Researcher: The binder covers a patch of loops and short helices on an Acidobacteriota protein containing a phosphotyrosine protein phosphatase I domain.

The target is: MRRKAPKKTKVLFVCIGNSCRSPMAEALARHLAADVIEASSAGTAALGMIAKLTAAALAERGVRIDGQYSKQLQAQDCAAADLIINMTGMPGKTLFDADQMKVEDWDVEDPYGSDLEVYQRIRDDIEERVGKLAKRLRQNHPAPREAE

The starting 80-residue minibinder is: QGLSKIYGFAVFMKLYRDKGLRKEIKKKLKDENFDLKAFMEEVHKKYPPYLSKKEQKLLKKFIKLLAKNPKDYRDFLKKQ

The two are predicted to dock like this:
């Protein structure tokens, strides 16, 4: 085999409930950046379901959440991640062990209790951030080739 | 690893989703002198019967962490 697949960055998206912001980011990253991101998501205090408005806002962009579910953040999720995107609203250095984890904070509005218009705004915000992250990773993530 | 902070935060968020407690905290956060740590120590006394023993230990750890980062937690709650 003369070419290996590019190594993807394992990105763990974290919000509080894993019902809105982090499932959106996971879905958008899979849709826009599957070439460079291996996306997953979890919640610091998971609600156990993805909000219907999350799915509705994503569907307007042709983005599906098939196979996604709301889940509680576990130690193995953090250990497996190359990069944690923290959308909880608490500074990452307060919640995570910055000595052992690479954490980036995204100040994304919490849509809890809001209508579709707020979910659409958050989707657009997250889509822009995912696009910027993907661009950064593509510049730093060339496919390795076997030397022979 | 830093997950004890996350687990304690999760127990707090379970309580904060309680409608009455959330309303109380938001009302009190308007006071610049409100002591969130002292308030949560009082809450810990009131709510332990419906938390598991594991959850009670995690909440105690969260309350101790408030003293190390009181502004971060206060700012977080104002945004909720």
């Amino acid at each position: 085999m003369r070419r290996k697949a590019p190594k993807k960055t394992k990105v763990l998206f974290v919000c509080i409930g894993n019902s809105c912001r982090s499932p959106m980011a996971e879905a958008l990253a899979r849709h826009l950046a599957a070439d460079v991101i291996e996306a997953s998501s979890a919640g610091t205090a998971a609600l156990g379901m993805i909000a219907k408005l999350t799915a509705a806002a994503l569907a307007e962009r042709g983005v599906r959440i098939d196979g996604q579910y709301s889940k509680q953040l576990q130690a193995q999720d953090c250990a497996a991640a190359d990069l944690i995107i923290n959308m909880t609203g608490m500074p990452g250095k307060t919640l995570f062990d910055a000595d052992q984890m690479k954490v980036e904070d995204w100040d994304v509005e919490d849509p809890y209790g809001s209508d579709l218009e707020v979910y659409q705004r958050i989707r657009d915000d997250i889509e822009e951030r995912v696009g910027k992250l993907a661009k950064r990773l593509r510049q730093n993530h060339p496919a390795p080739r076997e030397a022979e | 690893q830093g997950l004890s902070k996350i687990y304690g935060f999760a127990v707090f968020m379970k309580l904060y989703r309680d409608k009455g407690l959330r309303k109380e905290i938001k009302k009190k956060l308007k006071d610049e002198n409100f002591d969130l740590k002292a308030f949560m120590e009082e809450v810990h006394k009131k709510y332990p019967p419906y938390l598991s023993k594991k959850e009670q230990k995690l909440l105690k750890k969260f309350i101790k962490l408030l003293a190390k980062n009181p502004k971060d937690y206060r700012d977080f709650l104002k945004k909720q």

Modeller: That patch offers greasy side chains, including I16, M90 and L95, beside exposed backbone around T44 and A45. All structures and outcomes here come from computation, not measurement. Each design is compared with the reference, the best so far.

Researcher: Binder R17 hydrogen-bonds to target A45's backbone and rests against L47, N69 meets target T94, and G2 and Y7 only graze the surface. Is G2→R/Y7→I/R17→Y/N69→R likely to hurt binding?

Modeller: Yes, severely, by prediction. No reliable pose emerges. Tyrosine may not reproduce arginine's backbone bond, but the mutations share the blame.

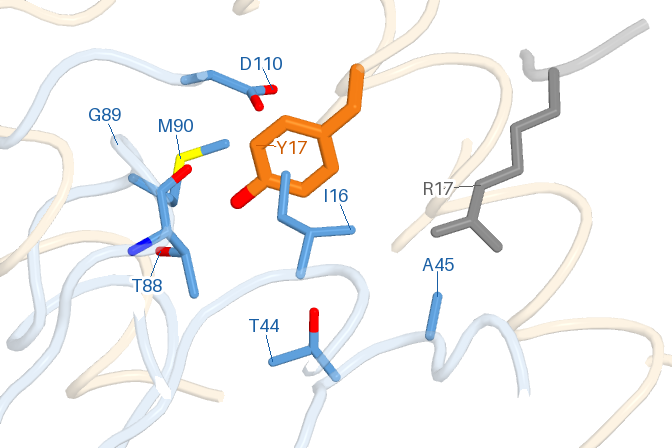
R17→Y overlaid on the reference pose near target I16, T44 and A45, with the old side chain gray, the new orange and the target blue. Throughout, dashed lines are the polar contacts of just the one model drawn; the text counts only contacts that most of the models share.

Researcher: Binder D72 lies against target P91 and hydrogen-bonds to T94. Is D72→N a help, a hindrance or neither?

Modeller: A predicted hindrance. Asparagine keeps both contacts, so they don't explain it; the lost negative charge may matter.

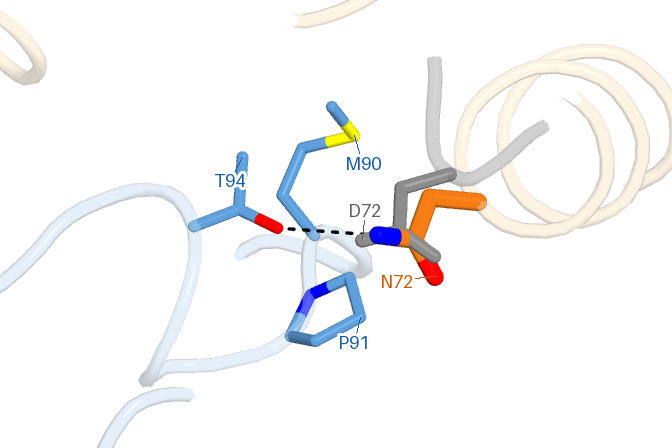
D72→N beside target M90, P91 and T94.

Researcher: Binder F9 sits among target I16, T44, M90 and L95, while G2 brushes L95 and D97. Would G2→K/F9→M be a stronger or weaker candidate?

Modeller: Neither; the predictions are about equal. K2 skims target D97 and Q100, M9 keeps all but I16, and binder D72 loses its bond to T94. Long, greasy methionine seems a passable substitute for the ring.

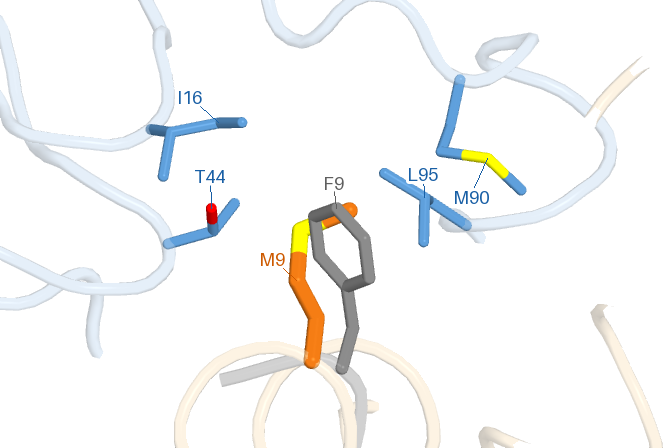
F9→M among target I16, T44, M90 and L95.

Researcher: Binder L3 touches target Q74 and A75, and F76 covers I16, G89 and M90. With the A45 and T94 bonds also in play, is L3→K/R17→M/D72→R/F76→W tighter, looser or the same?

Modeller: Looser, in the model. W76 adds a bond to target T88's backbone, and binder residues 4 to 6 bond to L95's. But K3 leaves Q74 and A75, M17 and R72 lose their hydrogen bonds, and binder K79's salt bridge to D107 breaks. Those losses apparently outweigh the gains.

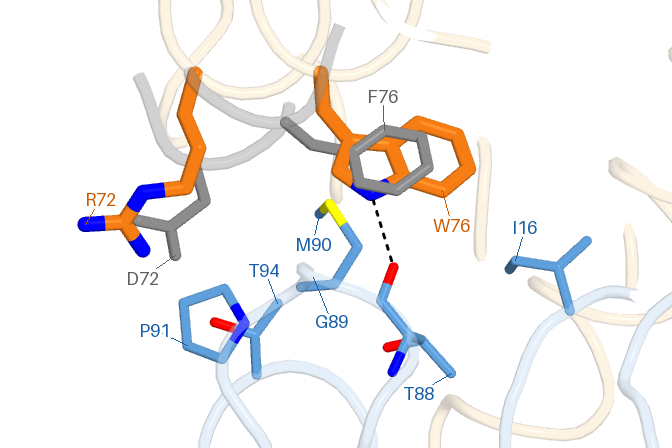
F76→W/D72→R near target I16, T88, M90, P91 and T94.

Researcher: Binder F9 occupies that greasy cluster, and K79 pairs with target D107. What is the consequence of F9→K/K79→Q?

Modeller: Greatly reduced predicted binding, without a dependable pose. Burying a charge is probably costly, though the salt bridge's lysine goes too.

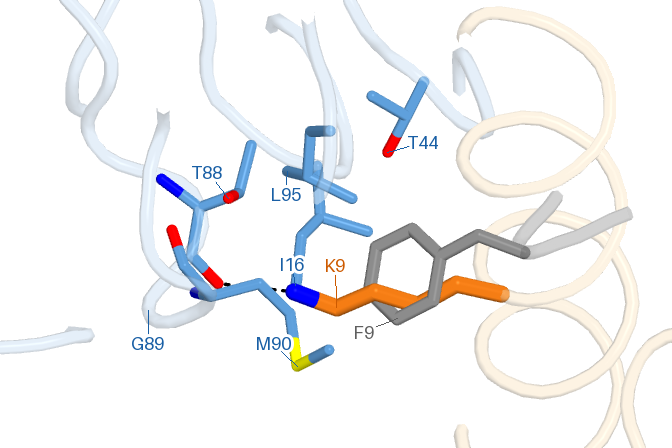
F9→K near target I16, T44, M90 and L95.

Researcher: Binder L3 contacts target Q74 and A75, and A10 only A45. Is L3→M/A10→R likely to hurt?

Modeller: No, it should help, and it becomes the reference. M3 also reaches target L73. R10 hydrogen-bonds to the T44 and L73 backbones while lying along A45 and Q72. Both extend the interface, arginine plausibly by reaching carbonyls that alanine cannot, so the credit is shared.

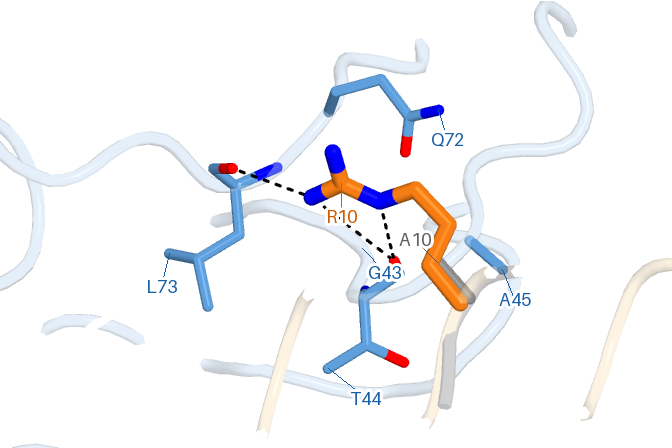
A10→R beside target T44, A45, Q72 and L73.

Researcher: Binder M13 touches target I16 and A45, R17 bonds to A45, F76 covers I16, G89 and M90, and K79 pairs with D107. Your verdict on M13→V/R17→K/F76→I/K79→D?

Modeller: A major hindrance, computationally, with no convincing placement. Smaller side chains could leave I16 uncovered, and aspartate might repel D107.

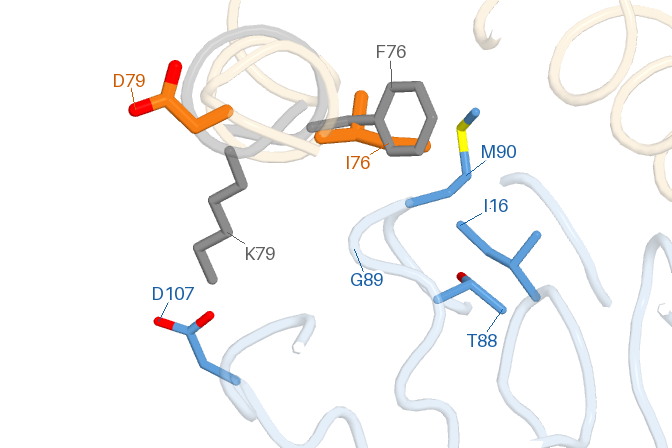
F76→I/K79→D near target I16, G89, M90 and D107.

Researcher: Binder F9, L66 and F76 all touch target M90; Y73 has no steady partner here. Stronger or weaker with F9→T/L66→M/Y73→F/F76→M?

Modeller: Far weaker, the model suggests, and no pose is trustworthy. Removing both rings beside target I16 may hollow out the interface.

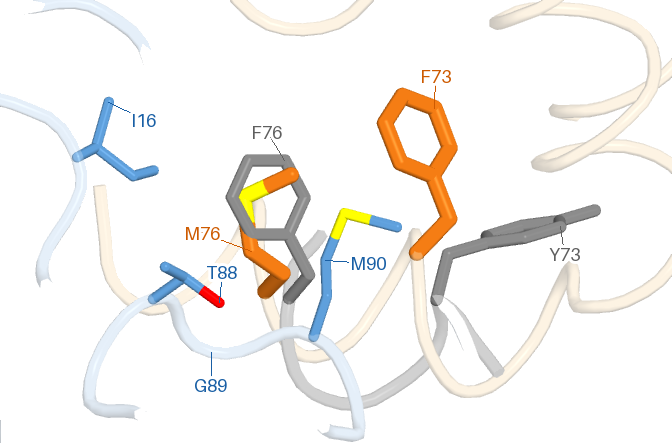
F76→M/Y73→F near target I16, G89 and M90.

Researcher: Binder H44, in the third helix, makes no lasting target contact. Tighter, looser or the same with H44→Y?

Modeller: About the same, as predicted. Tyrosine stays clear too. Binder N69 gains target T94, while F62, L66 and K79 lose L95, M90 and D107, with little net effect.

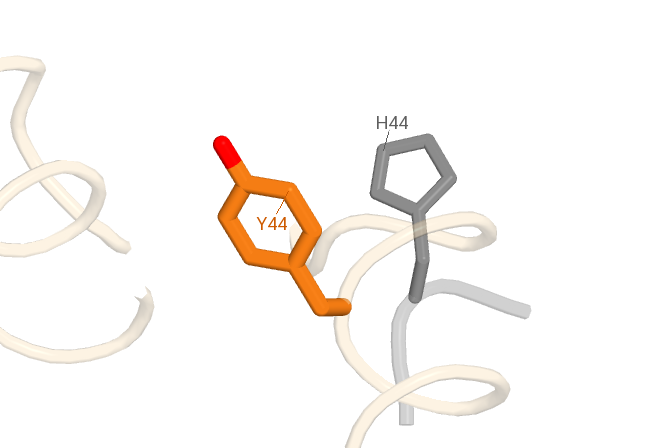
H44→Y, with no target residue close enough to draw.

Researcher: Binder G8, in the first helix, also lacks a steady partner. What follows from G8→A?

Modeller: Enhanced predicted binding, making this the reference. A8 has no partner either, but binder N69, D72 and Y73 settle against target T94, while F62, L66 and K79 lose their contacts. Alanine favors helices more than glycine does, so it may steady the helix carrying F9 and R10.

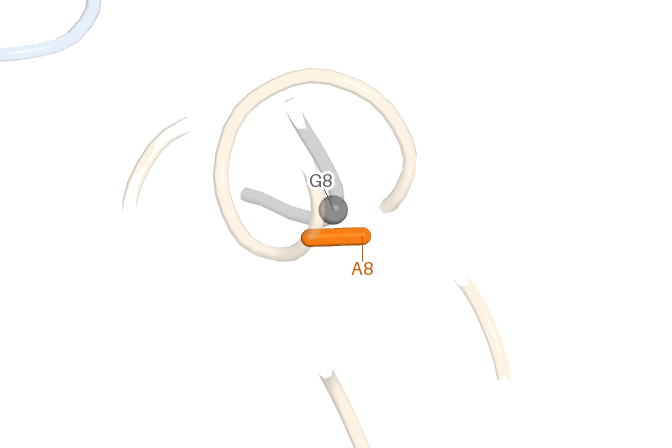
G8→A, with no target residue within drawing range.

Researcher: Binder M3 spans target L73 to A75, K5 touches L95 and pairs with D97, R17 bonds to A45, and Y73 meets M90 and T94. Would M3→L/K5→D/R17→K/Y73→W hurt?

Modeller: Yes, the predicted loss is large, leaving no credible pose. Aspartate facing target D97 could turn attraction into repulsion, although that mutation isn't isolated.

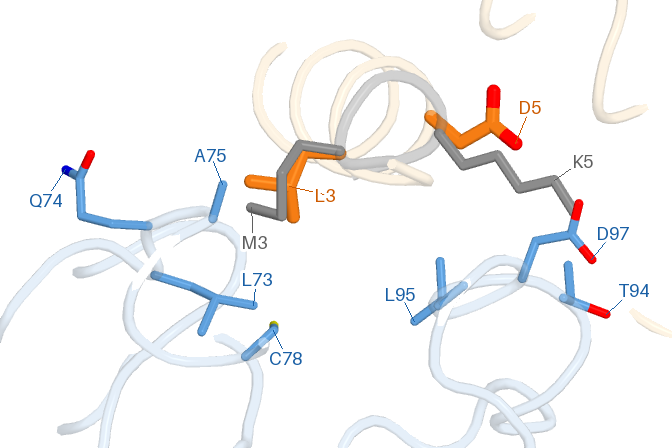
M3→L/K5→D near target L73, Q74, A75, L95 and D97.

Researcher: Binder M13 lies between target I16 and A45. Does M13→Y help or hinder?

Modeller: It hinders greatly in the prediction. Y13 keeps only I16 and the binder shifts: I6 loses target L73, R10 its bond to Q72, and R17 its bond to A45. The rigid ring probably cannot fit where methionine bends.

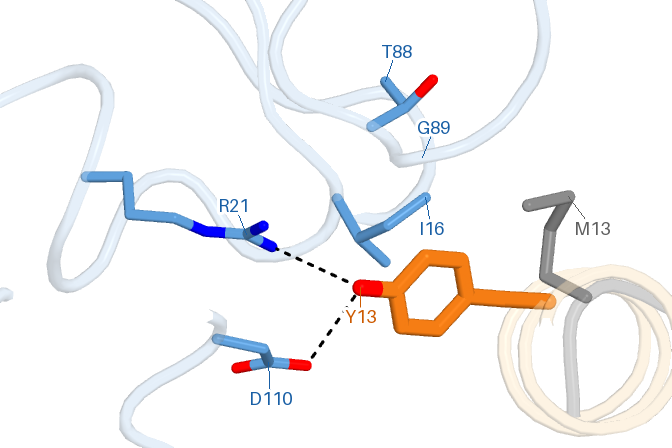
M13→Y near target I16, R21, T88 and D110, with the old binder overlaid on the new pose.

Researcher: Binder I6 nestles among target T44, L73, L95 and F96. G2 grazes D97, K5 pairs with it, and M3 spans L73 to A75. Is G2→A/M3→I/K5→F/I6→S stronger or weaker?

Modeller: Much weaker, by computation. A2 bonds to target L95's backbone, I3 keeps its partners, F5 meets T44 and L95, and S6 bonds to T44 and Q72. Yet the D97 salt bridge goes, position 6 abandons its greasy partners, and binder F9 and M13 lose L95 and I16. The new hydrogen bonds seemingly cannot repay those losses.

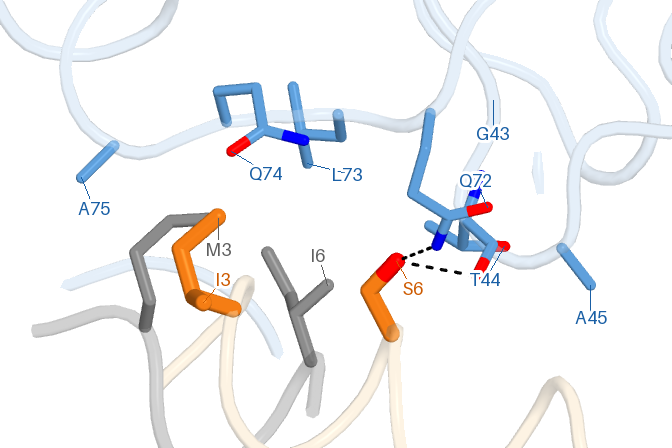
I6→S/M3→I near target T44, Q72, L73, Q74 and A75.

Researcher: In this reference, binder F9 contacts target I16, T44 and L95. Tighter or looser with F9→T alone?

Modeller: Far looser, the model says, with no settled pose. Threonine is presumably too short and polar to fill the space.

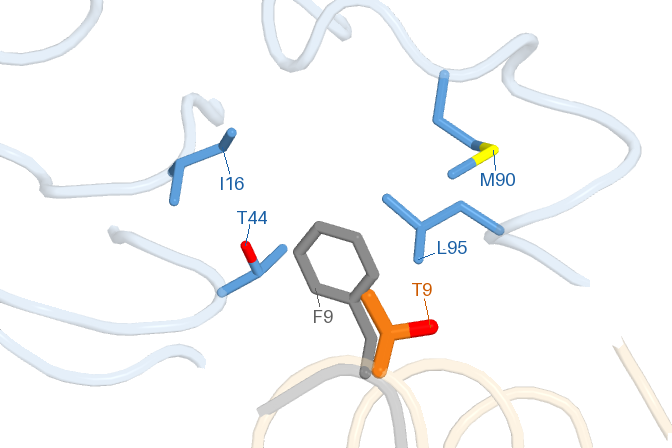
F9→T among target I16, T44, M90 and L95.

Researcher: Binder R17 bonds to target A45's backbone and lies along A45 and L47. What does R17→V do?

Modeller: It sharply reduces predicted binding, and the placement becomes uncertain. Valine has neither the reach nor a side-chain donor, which suggests arginine is an anchor.

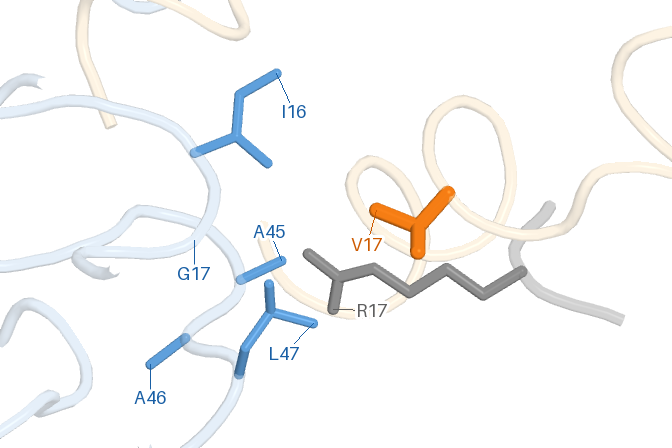
R17→V overlaid on the reference pose near target I16, A45, A46 and L47.

Researcher: Binder F76 covers target I16, G89 and M90, and Q80 just brushes I16 and D110. Is F76→Y/Q80→F likely to hurt?

Modeller: Yes, it is expected to hurt a lot. Y76 keeps its partners and F80 presses against I16 and D110, so the contacts don't explain it. A buried hydroxyl or a covered aspartate could be costly.

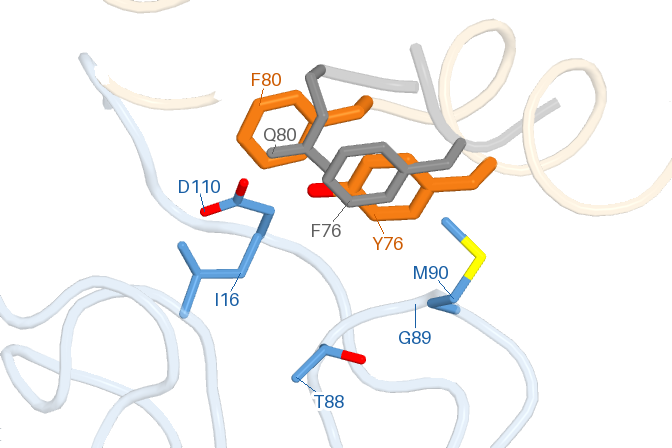
F76→Y/Q80→F near target I16, G89, M90 and D110.

Researcher: Binder F9 touches target I16, T44 and L95, and N69 touches T94. Is F9→V/N69→L a help or a hindrance?

Modeller: A large predicted hindrance, with no reliable docking. Valine is greasy but short, so size may matter at position 9, though L69 could contribute.

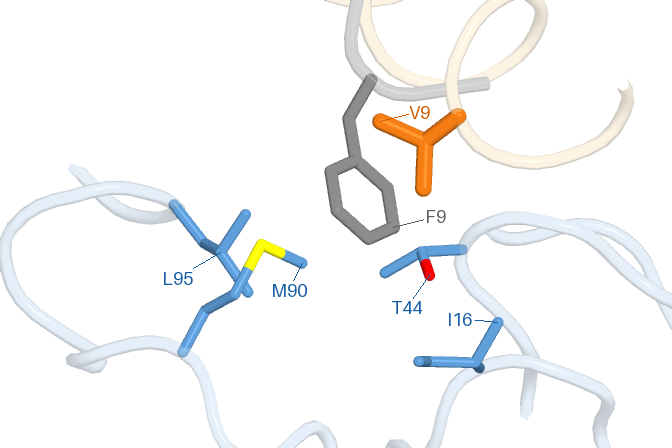
F9→V among target I16, T44, M90 and L95.

Researcher: At that same site beside target I16 and L95, would F9→R be stronger or weaker?

Modeller: Far weaker, by prediction, again without a believable pose. Arginine has the length, but its charge probably suits these greasy neighbors poorly.

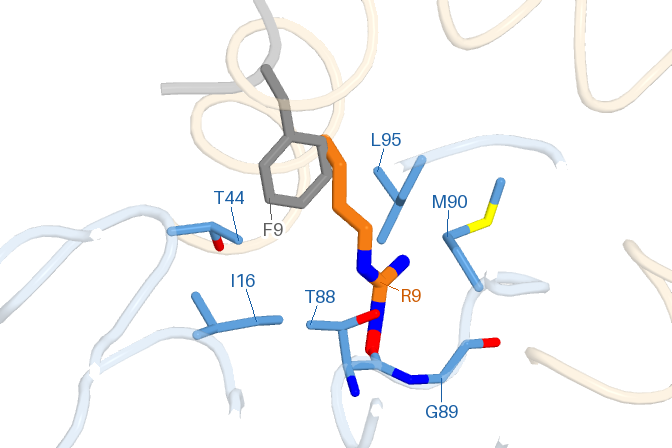
F9→R near target I16, T44, M90 and L95.

Researcher: Binder Y73 rests on target M90 and T94, while H44, P48 and L51 have no steady partners. Tighter, looser or the same with H44→Y/P48→A/L51→M/Y73→V?

Modeller: Tighter, in the model, so it becomes the reference. V73 keeps only M90, and the other three stay clear. Binder D72 packs less against target T94, while K5 now touches it and bonds to the T94 and F96 backbones. Valine may make room, or A48 may ease its helix. H44→Y alone was about neutral earlier, and the rest cannot be separated.

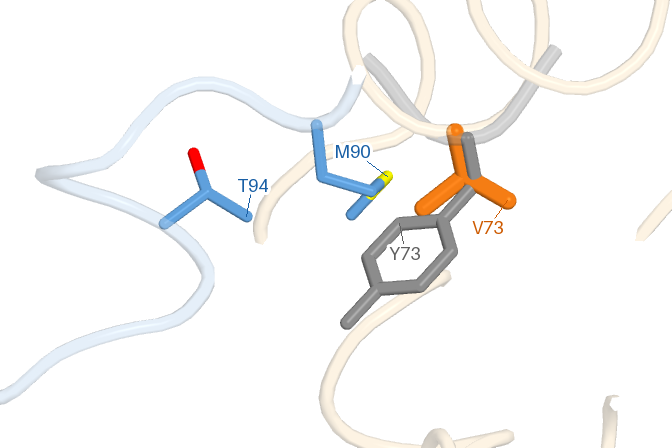
Y73→V beside target M90 and T94.

Researcher: Which design comes out best overall?

Modeller: That one, which carries L3→M/G8→A/A10→R/H44→Y/P48→A/L51→M/Y73→V. It is predicted to bind far better than the start, with a confidently modelled interface.

Its sequence is: QGMSKIYAFRVFMKLYRDKGLRKEIKKKLKDENFDLKAFMEEVYKKYAPYMSKKEQKLLKKFIKLLAKNPKDVRDFLKKQ

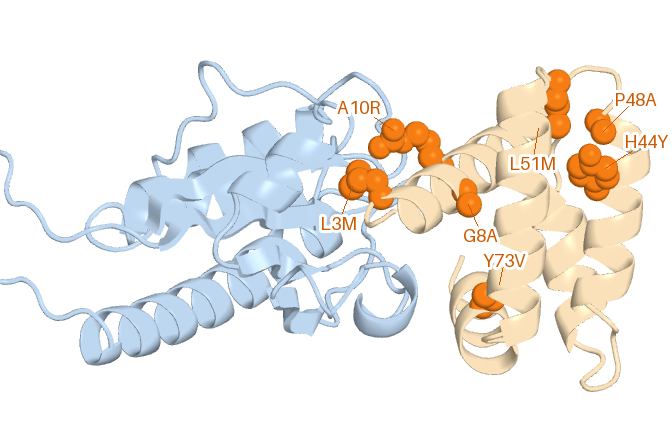
The final complex, with the target pale blue, the binder pale orange and side chains that differ from the start as orange spheres.

Researcher: What does this target want from a binder?

Modeller: The predictions favor a greasy core against target I16, T44, M90 and L95, built from binder I6, F9, M13 and F76. Position 9 needs a large nonpolar side chain, and position 13 does better with flexible methionine than tyrosine. The evidence for I6 and F76 comes only from combined mutations.

Around that core, they favor long donors reaching the target's backbone: R10 to T44 and L73, R17 to A45, and K5 to T94 and F96. Binder D72 bonds to target T94, K79 pairs with D107, M3 covers L73 to A75, and V73 suffices against M90. Alanine beats glycine at position 8, probably by supporting the helix.

They argue against short or charged residues at position 9, tyrosine at 13, valine at 17 and asparagine at 72, and against trading greasy packing for extra hydrogen bonds.